# Tuning a minibinder against an archaeal WYL domain-containing protein

The target was a WYL domain-containing protein from Archaea.

Target sequence: MVSLTKAEKDKLKEILTKSKDKEAKEIIKKIDNEKKLKYAYYKKDIKAFLRQAFKEKKKVKIRYYSLSSDEIKWRTVSIYQLGSDFIIAYCHLRNEERTFVTDRISQAAILDESYKIPNG

Starting binder: MSRFTVEEFKEKLKKFKGMSTEELREEARKFVKEAQKLSNKEEKIEYFDMAEAIWDLKDKKEDN

Every structure and every effect on binding described here was computed, not measured in an experiment.

## Helix 3 and the target's serine-rich loop

Trial 1 introduced Q36D+D49W+E52L into the binder and ranked far lower than the starting design. Originally, binder Gln36 hydrogen-bonded to target Gln81, Asp49 formed a salt bridge with target Arg104, and Glu52 hydrogen-bonded to target Tyr64 and Ser66. The variant could not be placed reliably on the target, so there were no new contacts to interpret.

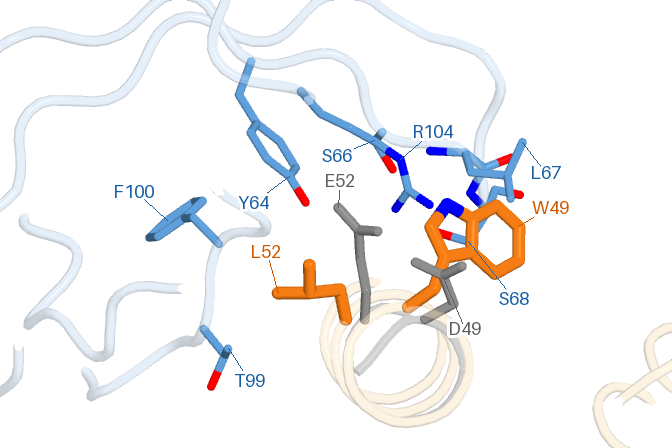
E52L and D49W laid onto the earlier pose, with old side chains in gray, new ones in orange and target residues, including Tyr64, Ser66 and Arg104, in blue. Throughout, dashed lines are the polar contacts of just the one model drawn; the description keeps to bonds found in a majority of the models.

In trial 2, S2P+V6K+E52H underperformed the start by a wide margin in silico. Neither Pro2 nor Lys6 engaged the target. Binder His52 lay against target Tyr64 and Phe100 but made none of the glutamate's hydrogen bonds, and the salt bridges to target Asp85 and Lys73 disappeared. New hydrogen bonds from binder Asp56 to target Ser69 apparently did not compensate.

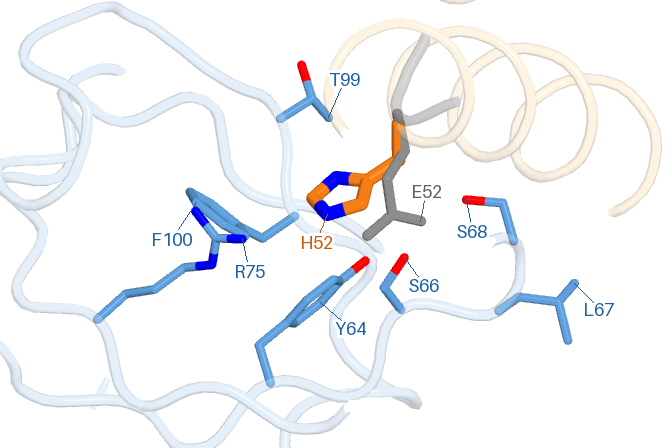
E52H beside target Tyr64, Ser66 and Phe100.

Trial 3, I45L+E52L, ranked worse than the start. Binder Leu45 preserved the contact with target Val101 and also reached Asp85, while Leu52 traded hydrogen bonds for nonpolar contact with target Tyr64 and Phe100. Leucine cannot satisfy a hydroxyl group, which may have contributed, as may the loss of salt bridges to target Asp85 and Asp103.

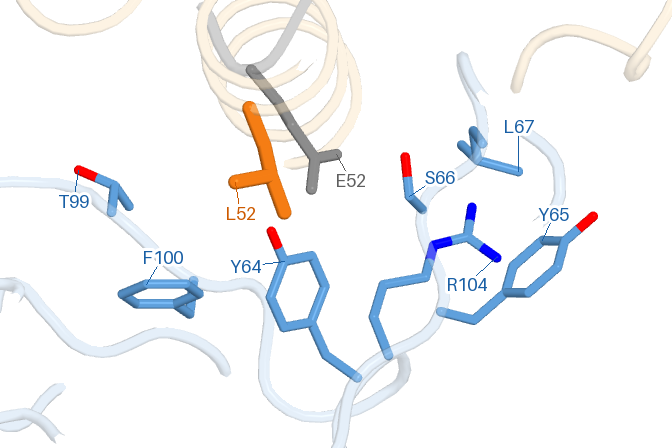
E52L among target Tyr64, Ser66, Thr99 and Phe100.

F9L+D49Y+D56W, in trial 4, was predicted to be strongly deleterious. Binder Leu9 lost the phenylalanine's contact with target Ser68, and Tyr49 replaced the salt bridge to target Arg104 with a hydrogen bond. Binder Trp56 rested against target Ser68 and Ser69, giving up the aspartate's hydrogen bond to Ser68 and its pairing with target Lys73. The whole binder shifted, perhaps to accommodate the large rings.

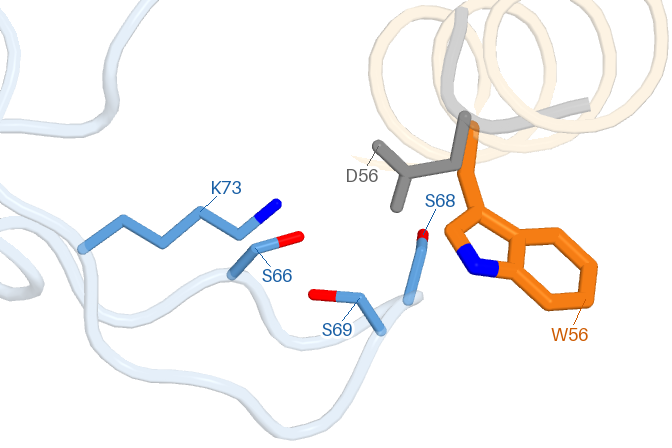
D56W next to target Ser68, Ser69 and Lys73.

## The target's strands and their polar borders

Trial 5 combined F9M+Q36S+F48Y and ranked far below the start. Binder Met9 still touched target Ser68, and Tyr48, like the phenylalanine, lay over target Phe86 and Thr99. The short Ser36, however, reached neither Gln81 nor Phe86 on the target, and binder Lys44 lost its salt bridge to target Asp85. These losses were plausible causes, though no mutation was tested alone.

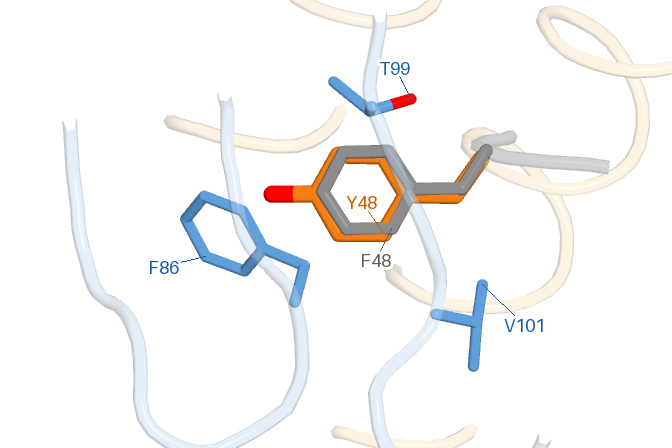
F48Y over target Phe86, Thr99 and Val101.

In trial 6, V6W+W55D underperformed in silico. Position 6 stayed clear of the target. Binder Trp55 had covered target Arg98 and Thr99, whereas Asp55 paired with Arg98 but brought a negative charge close to target Glu96. That repulsion and the missing nonpolar surface may have outweighed the gains, which included a salt bridge from binder Arg25 to Glu96.

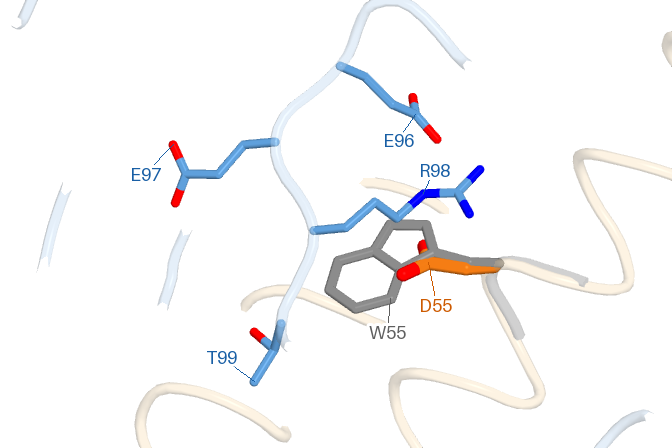
W55D alongside target Glu96, Arg98 and Thr99.

Trial 7, F4M+E46N+D56E, was predicted to be neutral, leaving the start as the current lead. Binder positions 4 and 46 had no lasting contacts before or after. Glu56 kept the salt bridge to target Lys73 but dropped the hydrogen bond to target Ser68, at no evident net cost.

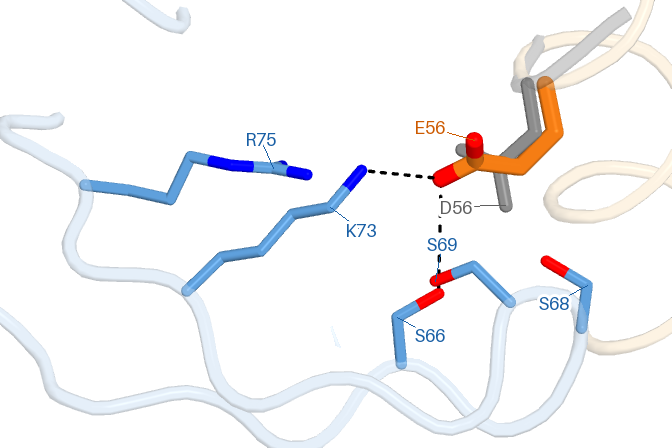
D56E near target Ser66, Ser68, Lys73 and Arg75.

With V6K+K44R+W55M, trial 8 ranked higher and became the current lead. Binder Lys6 now grazed target Ser69, and Arg44 maintained the salt bridge to target Asp85. Met55 lay along target Glu96 and Arg98 instead of Arg98 and Thr99, and binder Arg25 again paired with Glu96. A flexible, uncharged side chain may suit a site flanked by opposite charges, but the improvement belonged to the three mutations together.

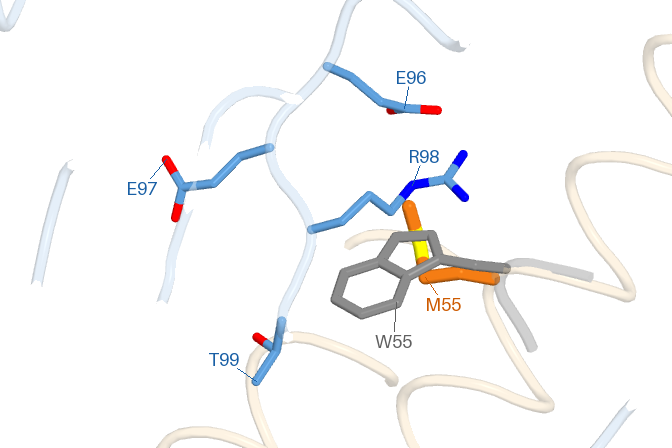
W55M against the target stretch from Glu96 to Thr99.

## Around target Ser66 and Thr99

Trial 9 added F9V+D49E+E52L and ranked about level with the current lead, so it was not retained. Binder Val9 still touched target Leu67 and Ser68, and Glu49 preserved the salt bridge to target Arg104 while gaining contact with Leu67 and Val101. Leu52 again forfeited the glutamate's hydrogen bonds, but this time binder Asp56 took over the bond to target Ser66. That handover may explain why leucine was tolerated here.

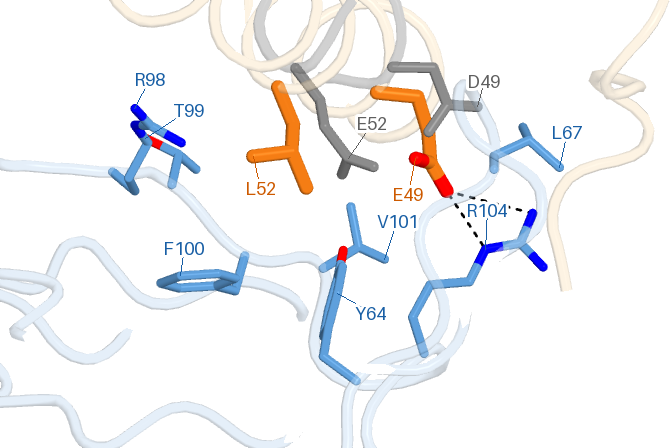
E52L and D49E with target Tyr64, Leu67, Val101 and Arg104.

R44K+M55K, in trial 10, ranked far worse than the current lead. Binder Lys44 only brushed target Asp85, although binder Lys41 picked up that salt bridge. Lys55 hydrogen-bonded to the backbone of target Glu97 but placed a positive charge beside target Arg98, and binder Glu52 lost its hydrogen bonds to target Tyr64 and Ser66. Both charges at position 55 had now appeared in poorer designs, consistent with a preference for a neutral residue.

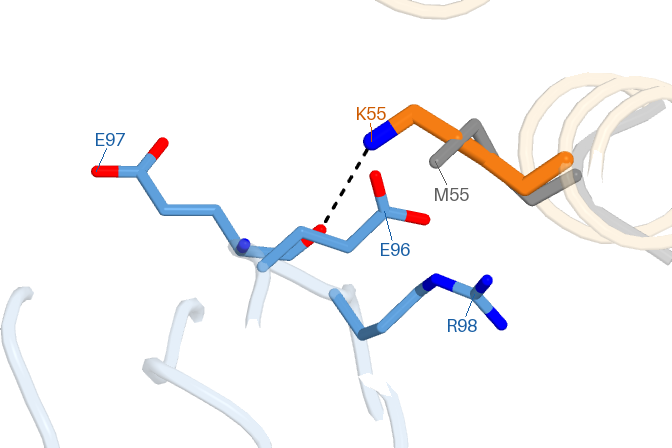
M55K beside target Glu96, Glu97 and Arg98.

Trial 11, F9M+R29F+A53L, left the ranking essentially unchanged. Binder Met9 lost the contacts with target Leu67 and Ser68, and Phe29 lost a marginal one with target Glu97. Binder Leu53 met Ser68 more fully than alanine had, while Glu52 stopped hydrogen-bonding to that serine. The gains and losses may have cancelled.

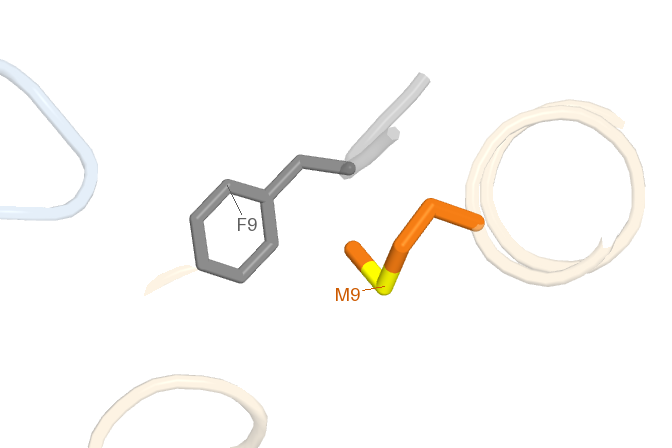
F9M with the old binder laid onto the new pose and no target residue near enough to draw.

In trial 12, E52A+D63Y was predicted to be deleterious. Binder Ala52 could not reproduce the hydrogen bonds to target Tyr64, Ser66 and Ser68, and Tyr63 merely skimmed target Arg94, with which the aspartate had formed a salt bridge. Either loss could have accounted for the result.

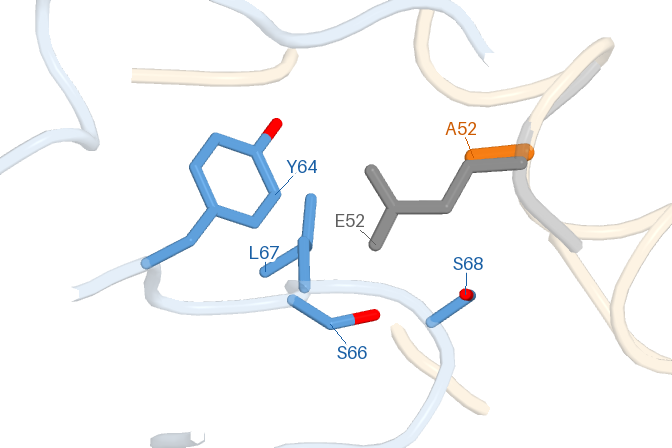
E52A facing target Tyr64, Ser66 and Ser68.

Trial 13, F48A+E52H+D56E, outperformed the current lead in silico and replaced it. Binder Ala48 still touched target Phe86, and its backbone now hydrogen-bonded to target Thr99. His52 exchanged the glutamate's bonds for one to the Thr99 backbone and nestled against target Tyr64 and Phe100. Binder Glu56 bonded to target Ser66 and Ser68, and its salt bridge moved from target Lys73 to Arg75.

Neither E52H nor D56E had been part of an improvement before, so context seemed to matter. Removing the ring at position 48 may have let the helix settle differently, while position 56 satisfied target Ser66, as in trial 9.

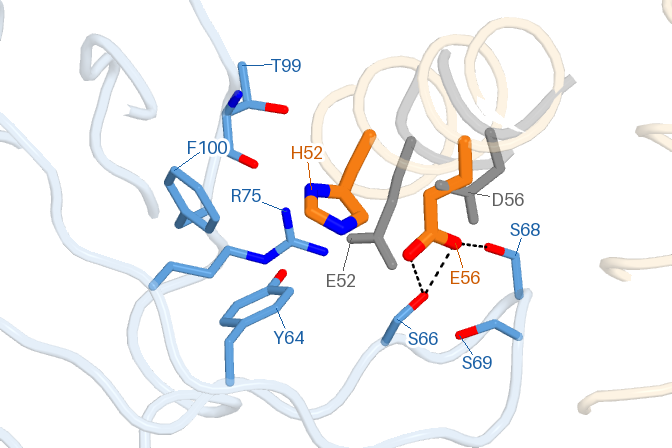
E52H and D56E amid target Tyr64, Ser66, Ser68, Arg75, Thr99 and Phe100.

## The binder's N-terminal region and the rim

M1L+F9I+A48S, in trial 14, was predicted to be neutral and was not carried forward. Binder Leu1 made fuller contact with target Asp103, and Ile9 kept the contacts with target Leu67 and Ser68. Ser48 behaved like alanine toward target Phe86 and Thr99, suggesting that either small residue fitted.

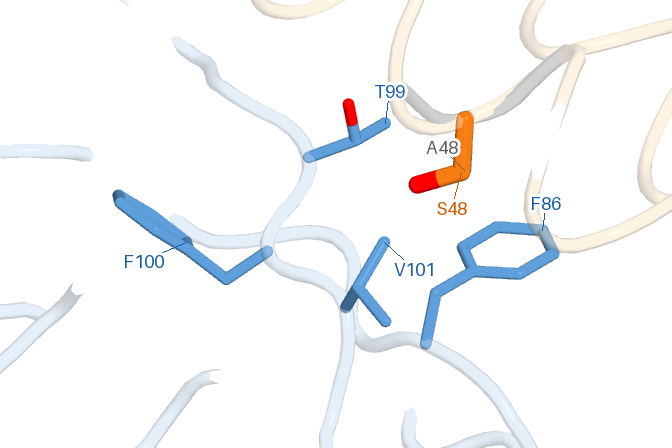
A48S near target Phe86 and Thr99.

Trial 15, S2R+K6F, ranked about the same as the current lead, which stayed in place. Binder Arg2 lost the serine's faint contacts with target Leu67 and Arg104. Phe6 gave up a salt bridge to target Asp70 and instead lay across target Ser68, Ser69 and Asp70, apparently an even exchange.

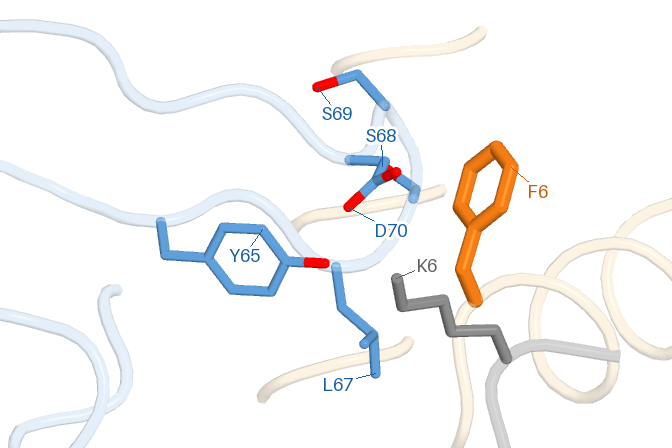
K6F by target Ser68, Ser69 and Asp70.

In trial 16, K10H+E46N ranked better and became the current lead. Binder His10 reached target Ser68, where lysine had made no lasting contact, and binder Arg3 gained a salt bridge to target Asp103 despite approaching the like-charged Arg104. Position 46 stayed off the interface, and E46N had appeared in a neutral trial, so His10 was the likelier contributor, though it was never isolated.

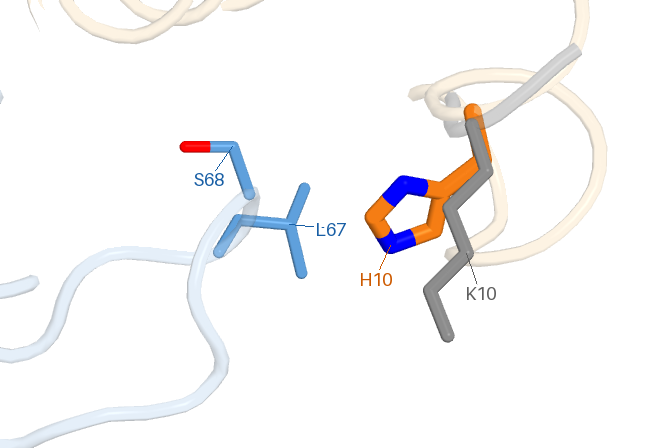
K10H next to target Leu67 and Ser68.

Trial 17, F9W+D49N, ranked lower than the current lead. Binder Trp9 kept the contacts with target Leu67 and Ser68, but uncharged Asn49 touched Leu67 and lost the salt bridge to target Arg104. Binder Arg3 and Lys6 also parted from target Asp103 and Asp70, so lost charge pairing was a reasonable explanation.

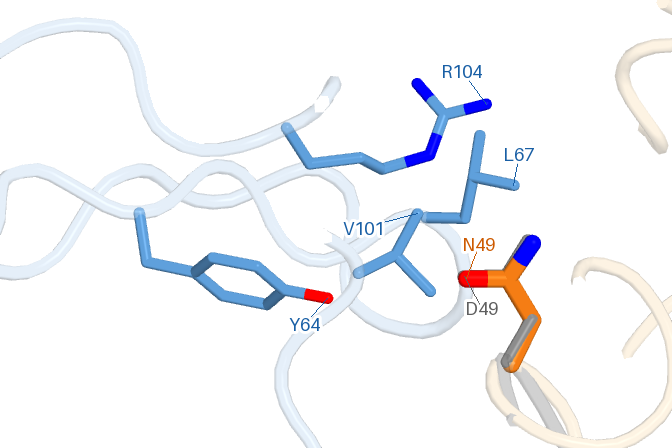
D49N with target Leu67, Val101 and Arg104.

R3Y+L13Q+R25K, in trial 18, underperformed the current lead in silico. Binder Tyr3 abandoned the salt bridge to target Asp103, and Lys25 only grazed target Glu96, the arginine's former partner. Gln13 remained as marginal to target Ser68 as leucine had been, while binder His10 lost its contact there. The result suggested that these peripheral contacts collectively mattered.

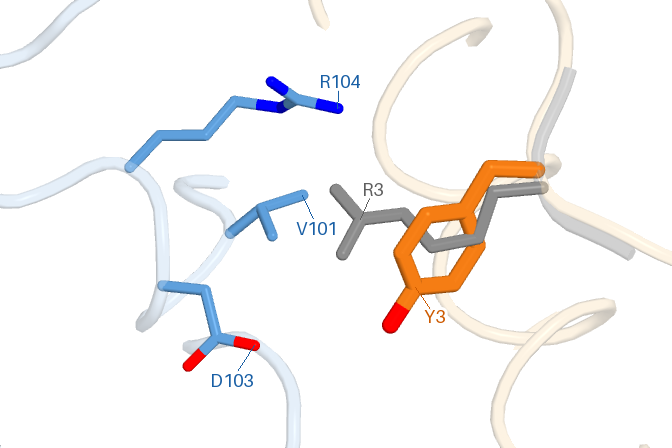
R3Y near target Val101, Asp103 and Arg104.

## The whole interface

The best design came from trial 16 and carried V6K+K10H+K44R+E46N+F48A+E52H+W55M+D56E. It ranked far higher than the start, and its interface was predicted with confidence.

Final binder: MSRFTKEEFHEKLKKFKGMSTEELREEARKFVKEAQKLSNKEERINYADMAHAIMELKDKKEDN

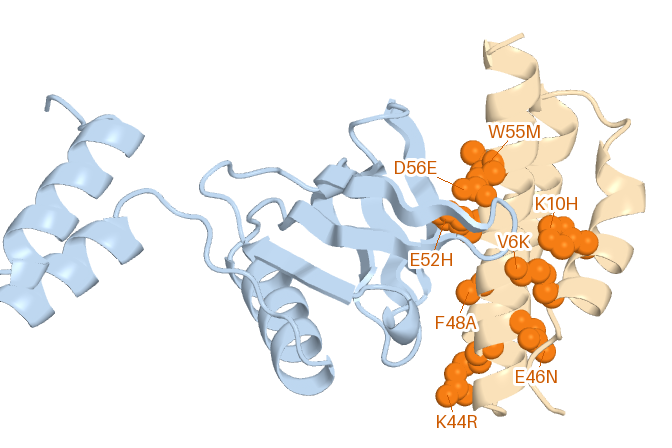
The final complex, with the target in pale blue, the binder in pale orange and side chains that differ from the start as orange spheres.

The predictions favored an interface carried by binder helix 3. At its center they preferred a combination: a small residue at 48 against target Phe86 and Thr99, histidine at 52 against target Tyr64 and Phe100, and glutamate at 56 bonding to target Ser66 and Ser68. At 55 they favored uncharged methionine alongside target Glu96 and Arg98.

Around that center, the favored design paired complementary charges: binder Arg3, Arg25 and Arg44 with target Asp103, Glu96 and Asp85, respectively, an acid at 49 with target Arg104, and binder Asp59 and Asp63 with target Arg94. Binder Gln36 bonded to target Gln81 and His10 touched target Ser68, while positions 6 and 9 tolerated some variety.

Although mutations were always tested in groups, the predictions argued against a charge at 55, bulky rings at 49 or 56, a shorter side chain at 36, and removing binder Glu52 without giving target Ser66 another hydrogen-bond partner.